The starting design is a 91-residue minibinder that rests its first two helices, and the loop between them, against lipoate--protein ligase from Caldisphaera.

Target sequence, which may be one domain of the enzyme: MGICELKAKKGLIRVSSQQDKGKIKSISITGDFMVFPEDVIWEMEKGLIGIDVDEKNIREMVKKYLSNAKLMGSSIDDFVEVIICSLRGE

Starting design: GEEIFEIPEAKARPLKNVYRTVGMLLKYAKEIFEEKGVDLDKEDAEIAIMSAERIIEKGEENKDDPDYLSPKTLKNLKIALKYLKKYKAKL

Structure prediction before any mutation:
Amino acid sequence: MGICELKAKKGLIRVSSQQDKGKIKSISITGDFMVFPEDVIWEMEKGLIGIDVDEKNIREMVKKYLSNAKLMGSSIDDFVEVIICSLRGE
Amino acid sequence: GEEIFEIPEAKARPLKNVYRTVGMLLKYAKEIFEEKGVDLDKEDAEIAIMSAERIIEKGEENKDDPDYLSPKTLKNLKIALKYLKKYKAKL
Repeated sequence: MGICELKAKKGLIRVSSQQDKGKIKSISITGDFMVFPEDVIWEMEKGLIGIDVDEKNIREMVKKYLSNAKLMGSSIDDFVEVIICSLRGE
Repeated sequence: GEEIFEIPEAKARPLKNVYRTVGMLLKYAKEIFEEKGVDLDKEDAEIAIMSAERIIEKGEENKDDPDYLSPKTLKNLKIALKYLKKYKAKL
């Protein structure tokens, strides 16, 4: 299980993840950030399960879930960076 | 008084994103109440208000499920929304 944190402009993003055979097995995104609507994070976590661990696929999936969300003091790149970080710690 | 700003904890994993958001809203409301200089511009204040309104609506829809939002937390969130709206009106 890998764990990474990123201090965005307005909040901490923490990701804990596991991979199995090069695919995301589990992922949990926590911290003190704000994204509207708030349930998009849960939808993104579910959508990432089973995705191949590579930056292009992860970035495409994060964009899919967050492009229409409102982010307070964080960016899609922030989430991609911390997710990839957590997976490399495996 | 200040007990209205206590940060509630999620009782179930699916609610962690709701409770993360409520915690931040209560924190911002506390900072406004204490006149400590809040780092919210107009756009950020709008995001906070929309978030509070959405969660209040879902809390009313799930009023019979205390594990979703307790009556105390829902009441405190409504108070926080009033502080956020008053703050935004000054921007």

Binder helix 1 lies along a target strand. Its K16 hydrogen-bonds to the backbone of target I29 and forms a salt bridge with target E45, while its N17 touches target I41. Binder R20 hydrogen-bonds to the backbone of target F33, and binder T21, M24 and L25 gather around target M34.

Farther along, binder Y28, L40 and I47 meet target M72, and binder D39 and D44 pair with target K10. Helix 2 covers target F36 with M50 and R54, and offers the positive charges of R54 and K58 to target E38 and D39.

Every structure and effect here comes from computationally predicting and scoring the interface, and none is measured.

## Trial 1: P14Y

What happens when P14Y puts a tyrosine in binder helix 1?

Prediction: The design scores above the start, and P14Y is carried forward. The proline has no steady contact with the target, whereas the tyrosine lies against target D39 and W42. Its broad ring may help by covering part of the tryptophan, and removing proline may also change the local backbone.

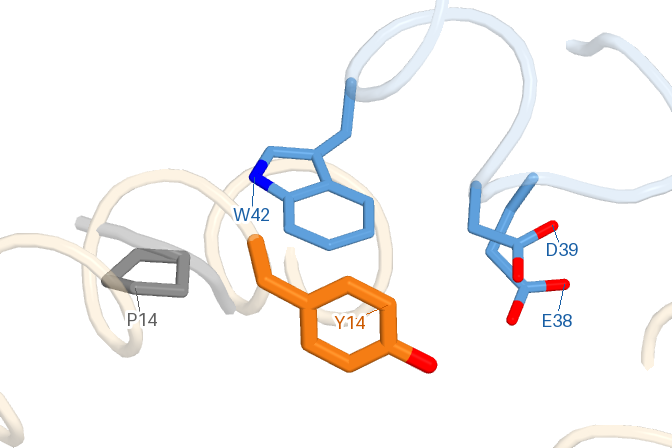
P14Y near target E38, D39 and W42, with the old side chain gray, the new one orange and target residues blue. Throughout, dashed lines are the polar contacts of just the one model drawn; the description keeps to bonds found in a majority of the models.

## Trial 2: L40P+I47E

How does the design fare with L40P+I47E, in the connecting loop and helix 2?

Prediction: It scores far below the best design so far. Beforehand, binder L40 touches target M72, and binder I47 lies against target M34, K70 and M72. The variant cannot be placed reliably, so its contacts are unknown. A charge among the methionines may be costly, and proline may distort the loop, but the two effects cannot be separated.

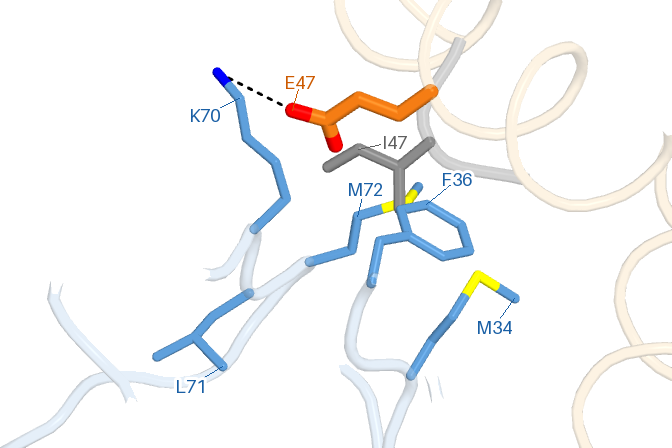
I47E with target M34, F36, K70, L71 and M72.

## Trial 3: D39E+M50F

What follows from D39E+M50F, a longer acid in the loop and an aromatic ring in helix 2?

Prediction: The pair scores about level with the best design so far and is not kept. Binder E39 retains the backbone hydrogen bond to target K10 but loses the salt bridge. Binder F50 covers target F36 and K70, as methionine does. Elsewhere, binder K58 gains a salt bridge with target E38, and binder Y14 leaves target D39 and W42. These changes may be minor or may offset one another.

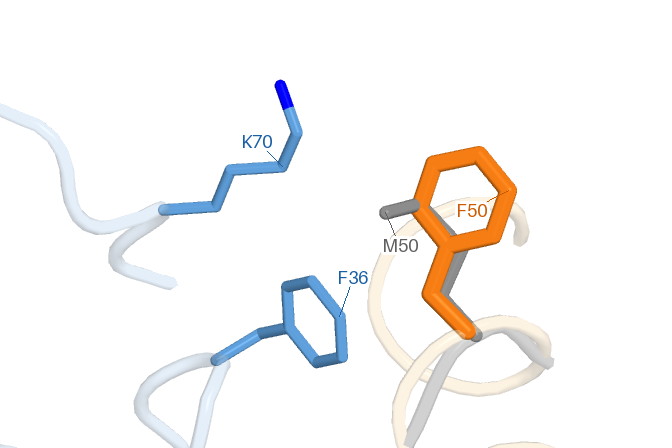
M50F beside target F36 and K70.

## Trial 4: M24I+R54W

Where does M24I+R54W, with a replacement in each contacting helix, leave the design?

Prediction: It scores below the best design so far. Binder I24 keeps methionine's contacts with target D32, F33 and M34. Binder W54 still touches target F36, but gives up arginine's contact with P37 and its salt bridges with target E38 and D39. Losing the positive charge beside these acids is a plausible cause, though neither replacement is tested alone.

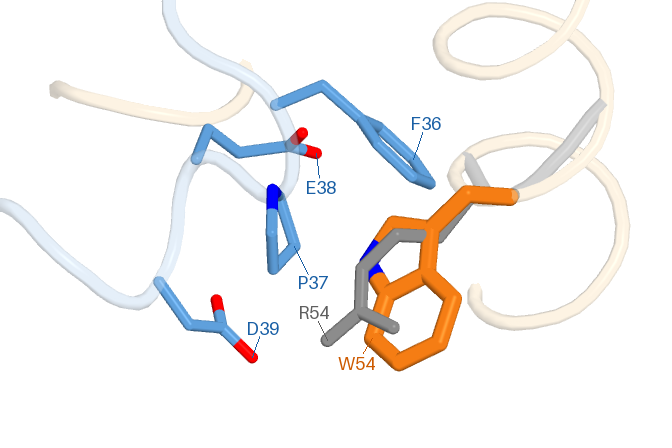
R54W with target F36, P37, E38 and D39.

## Trial 5: Y14F

What is the effect of Y14F, which removes the tyrosine's hydroxyl?

Prediction: This variant scores far below the best design so far, so Y14 stays. Tyrosine reaches target D39 and W42, but phenylalanine finds no steady partner. Binder K16 also loses its hydrogen bond to target I29, and binder N17 leaves target I41. The hydroxyl may help position this end of the helix, although no hydrogen bond from it to the target is seen that would explain so large a drop.

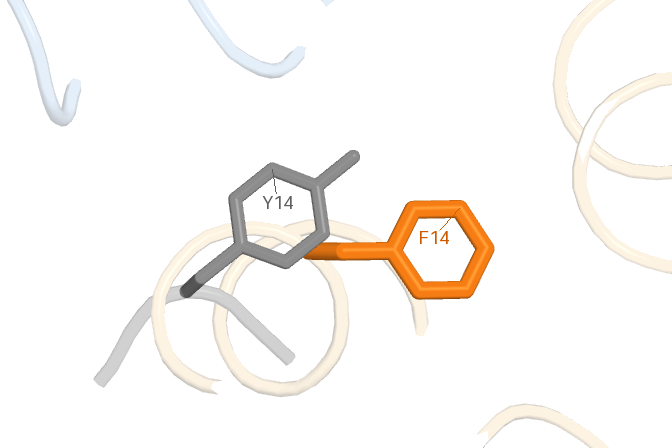
Y14F, with the old binder laid onto the new pose and no target residue close enough to draw.

## Trial 6: F5Y

How does the design respond to F5Y, which adds a hydroxyl in the binder's opening loop?

Prediction: It scores about the same as the best design so far, and F5 stays. Neither ring makes steady contact with the target, which probably explains the tolerance. A hydrogen bond appears between binder R13 and the backbone of target I27 without bringing a clear benefit.

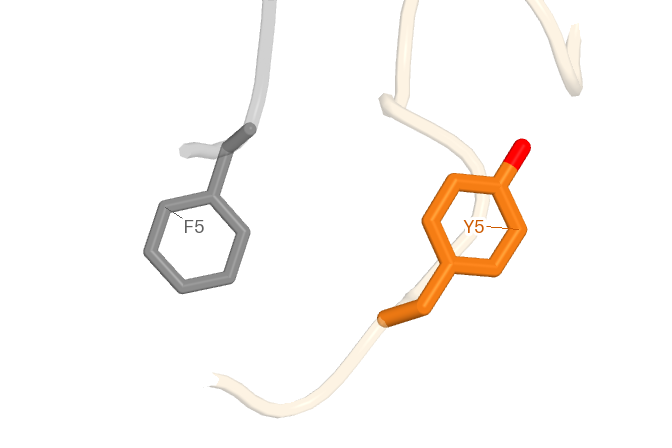
F5Y, with the old binder overlaid on the new pose and no target residue near enough to show.

## Trial 7: K16H+N17K

What happens when K16H+N17K moves the lysine one place along helix 1?

Prediction: The result scores far below the best design so far. Binder K16 engages target I29, T30 and E45, while H16 holds no steady contact. Binder K17 takes over the I29 backbone bond and the E45 salt bridge, and touches target I41 and W42 where asparagine touches E38 and I41. Recovering the lysine's polar partners is apparently not enough, perhaps because reaching them from position 17 shifts the helix.

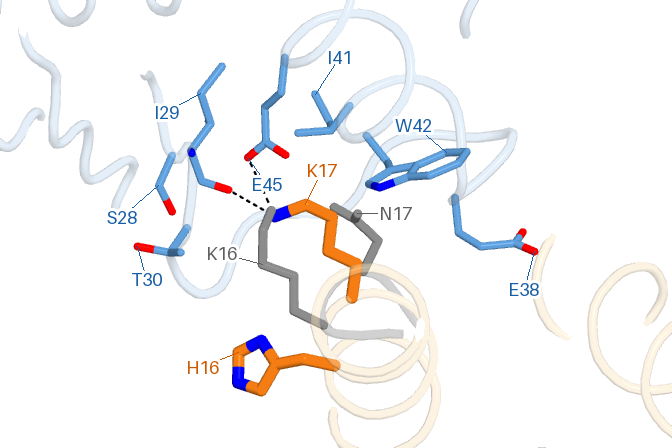
K16H+N17K among target S28, I29, T30, E38, I41, W42 and E45.

## Trial 8: N17Y

What does N17Y do, with the neighbouring lysine left in place?

Prediction: N17Y scores far below the best design so far. Asparagine fits against target E38 and I41, and tyrosine keeps only E38. Binder K16 loses both its hydrogen bond to target I29 and its salt bridge with target E45. The ring probably needs more room than this site offers, pushing the lysine away from its partners.

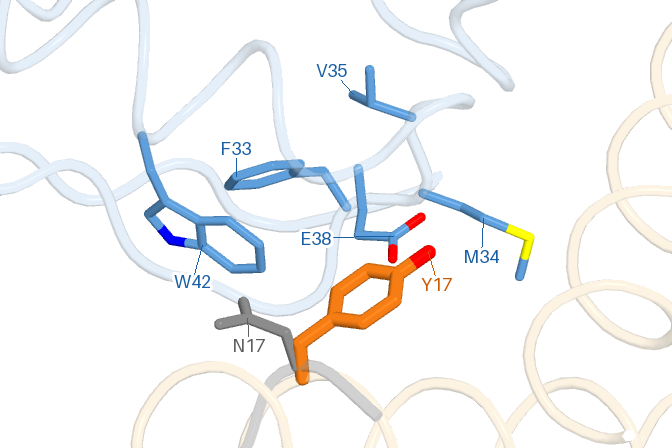
N17Y near target F33, M34, V35, E38 and W42, with the old binder laid onto the new pose.

## Trial 9: S51T

How does S51T, which adds a methyl group in helix 2, compare?

Prediction: It scores below the best design so far. Serine only grazes target M34 and F36, and threonine brushes these and E38. Nearby, binder Y28 loses contact with target M72, and binder I47 with target M34. Branching close to the backbone may disturb how the surrounding side chains settle on the methionines.

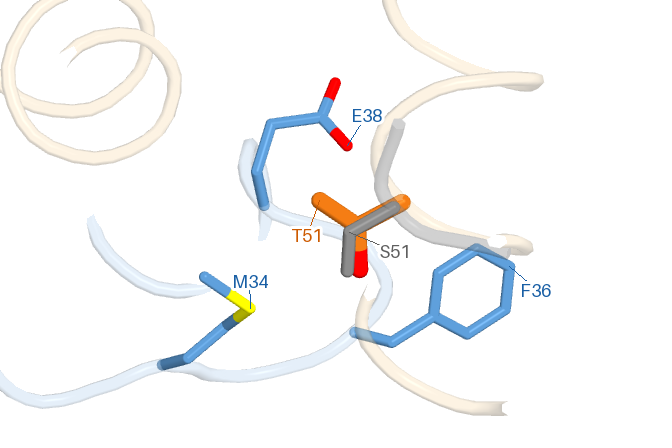
S51T beside target M34, F36 and E38.

## Trial 10: R20E+D39S

What comes of R20E+D39S, which reverses a charge in helix 1 and removes one from the loop?

Prediction: Together they score far below the best design so far. Binder R20 lies on target G31 and F33 and bonds to the F33 backbone, whereas E20 lies on T30 and G31 and bonds to the G31 backbone. Binder S39 keeps the backbone bond to target K10 but cannot form the salt bridge. Binder K16 also loses its bonds to target I29 and E45. This suggests that helix 1 sits differently along the strand, though either replacement could contribute to the drop.

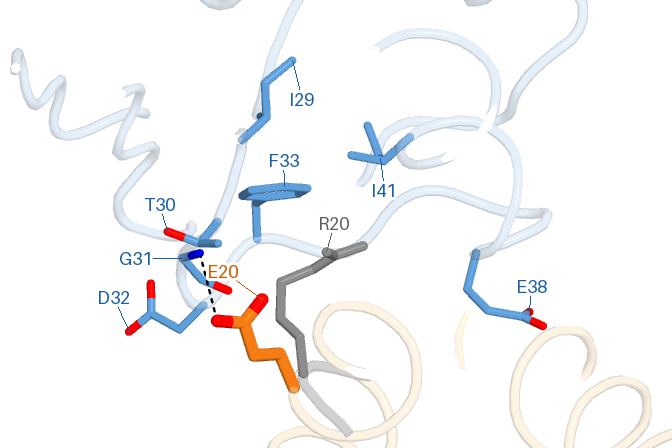
R20E with target I29 through F33, E38 and I41.

## Trial 11: K16F+M24T

How does the design fare with K16F+M24T, both in helix 1?

Prediction: It scores far below the best design so far. Binder F16 still touches target T30, but its ring cannot supply lysine's bonds to I29 and E45. Binder T24 keeps target M34 and trades methionine's packing against D32 and F33 for a hydrogen bond to the D32 backbone. A new salt bridge from binder K27 to target D32 does not rescue the design. The missing lysine is a likely cause, but the shorter residue at 24 may share the blame.

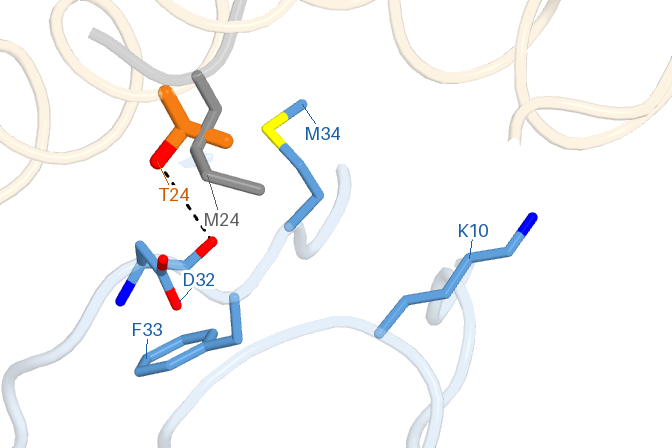
M24T near target K10, D32, F33 and M34.

## Trial 12: N17F+D44E

What results from N17F+D44E, a ring in helix 1 and a longer acid in helix 2?

Prediction: The combination scores far below the best design so far. Binder E44 preserves aspartate's contacts with target K10 and M72, including the K10 salt bridge. Binder F17 keeps target I41 but loses E38, and binder K16 again parts from target I29 and E45. The resemblance to N17Y points toward crowding at position 17, without clearing D44E.

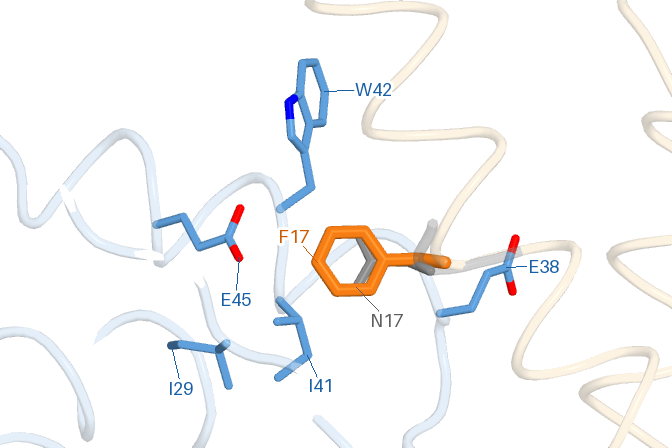
N17F among target I29, E38, I41, W42 and E45.

## Trial 13: R13P+A48L

What happens with R13P+A48L, a proline early in helix 1 and a larger side chain in helix 2?

Prediction: The pair scores above the best design so far, and both replacements are carried forward with P14Y. Binder R13 only brushes target W42, and P13 has no steady contact. Binder A48 scarcely reaches target M34 and M72, while L48 rests against both. Binder T21 also gains contact with M34, although binder I47 loses it and binder D39 loses its salt bridge with target K10. Leucine plausibly fills a hydrophobic gap, and proline may suit the beginning of a helix, but neither can take the credit alone.

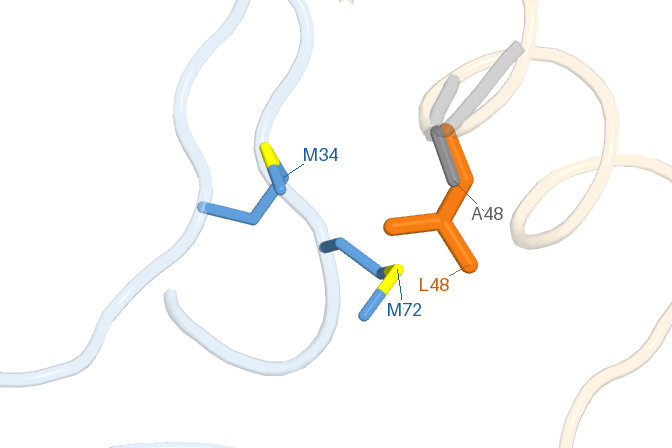
A48L beside target M34 and M72.

## Trial 14: T21K

How does T21K, a long charged side chain in the middle of helix 1, affect this design?

Prediction: It scores far below the best design so far. Lysine keeps threonine's contact with target M34, reaches E38 and hydrogen-bonds to the V35 backbone. However, binder K16 loses its bond to target I29, binder R54 leaves target P37, and binder K58 loses its salt bridge with target E38. Accommodating the lysine seems to unsettle both helices.

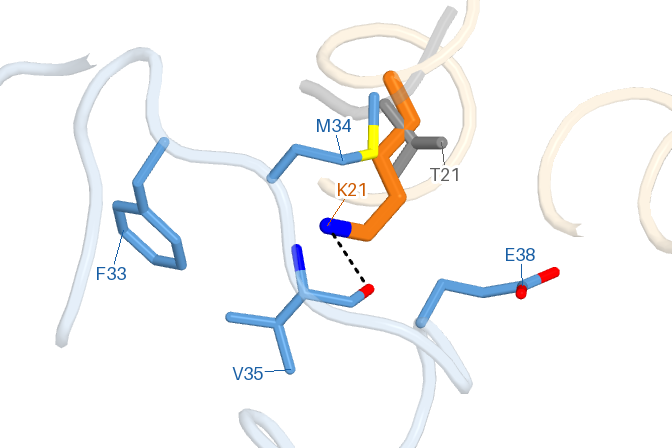
T21K with target F33, M34, V35 and E38.

## Trial 15: N17S

What does a smaller side chain do at position 17, as in N17S?

Prediction: The variant scores below the best design so far. Asparagine sits against target E38 and I41, whereas serine only skims these and W42. Binder K16 exchanges its hydrogen bond to the target I29 backbone for one to S28. Taken with the larger replacements, this suggests that asparagine has the size and shape to keep its neighbour aligned.

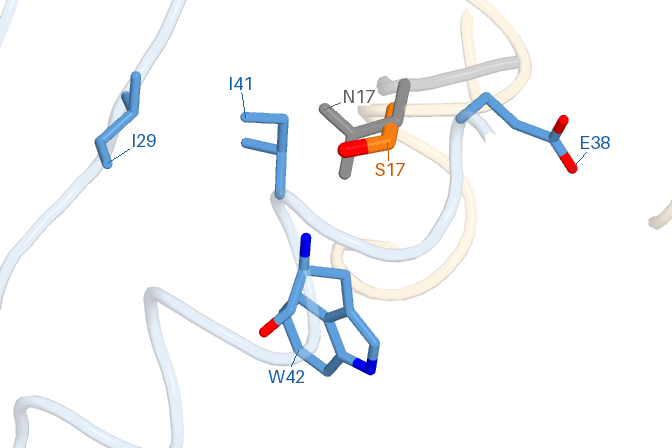
N17S near target I29, E38, I41 and W42.

## Trial 16: D39Q+S51V

Where does D39Q+S51V, in the loop and helix 2, leave the design?

Prediction: It scores below the best design so far. Binder Q39 keeps the backbone bond to target K10. Binder V51 presses against target M34 and F36, which serine only grazes, but binder L40 loses target M72. Valine branches like threonine, so a similar disturbance may be at work, although D39Q could also contribute.

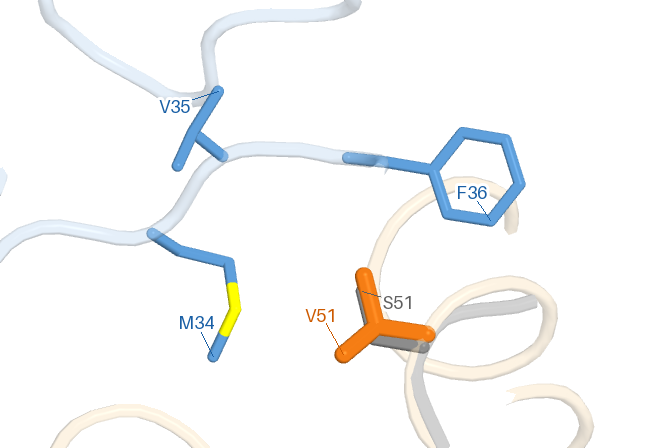
S51V beside target M34, V35 and F36.

## Trial 17: Y83R+K85Q

What is the effect of Y83R+K85Q in binder helix 3?

Prediction: The pair scores roughly level with the best design so far and is not kept. Neither position has a steady target contact before or after, so the interface probably feels little of the change.

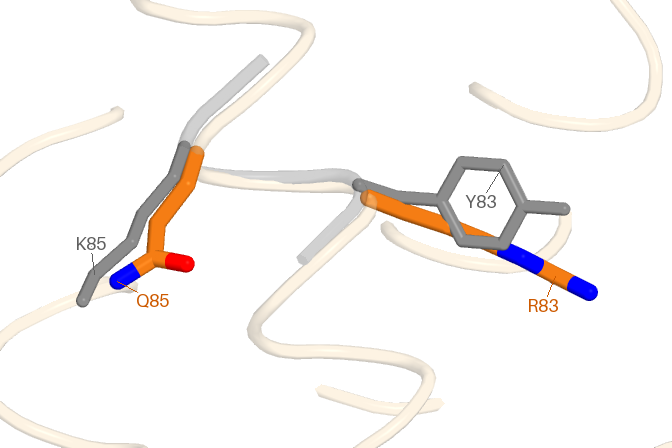
Y83R+K85Q, with no target residue close enough to draw.

## Trial 18: E35G

What happens when E35G removes a side chain from the loop after helix 1?

Prediction: The score is essentially unchanged from the best design so far, and E35 stays. Neither glutamate nor glycine holds a contact with the target, and any added flexibility appears to matter little.

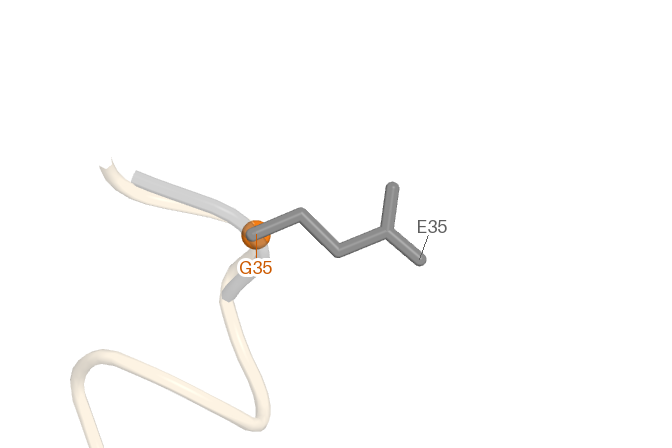
E35G, with no target residue near enough to show.

## What this target wants

The best design overall carries R13P+P14Y+A48L. It scores above the start, and its interface is predicted with confidence.

Final design: GEEIFEIPEAKAPYLKNVYRTVGMLLKYAKEIFEEKGVDLDKEDAEILIMSAERIIEKGEENKDDPDYLSPKTLKNLKIALKYLKKYKAKL

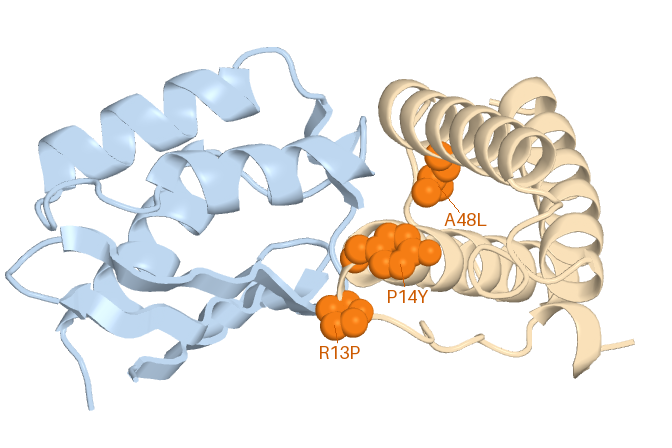
The final complex, with the target pale blue, the binder pale orange and the side chains changed by R13P+P14Y+A48L as orange spheres.

Along the target strand, the predictions favor long, positively charged hydrogen-bond donors: binder K16 for the backbone of target I29 and the charge of E45, and binder R20 for the backbone of target F33. Asparagine is preferred at binder position 17, against target E38 and I41. Tyrosine is favored over proline or phenylalanine at 14, though it has no steady contact in the final complex and its role remains uncertain.

Around target M34 and M72, the predictions favor a largely hydrophobic surface made of binder T21, M24, L25, Y28, L40, I47 and L48, with M50 covering target F36 and a small serine at 51. Complementary charges border this surface: binder D44 meets target K10, and binder R54 and K58 meet target E38 and D39.

The predictions argue against aromatic rings or serine at binder position 17, lysine at 21 and branching at 51. With less certainty, because the replacements come in pairs, they also disfavor losing the positive charge at 16, 20 or 54, and combining proline at 40 with an acid at 47. Above all, they favor adding contact in ways that leave binder K16 bonded to the target backbone.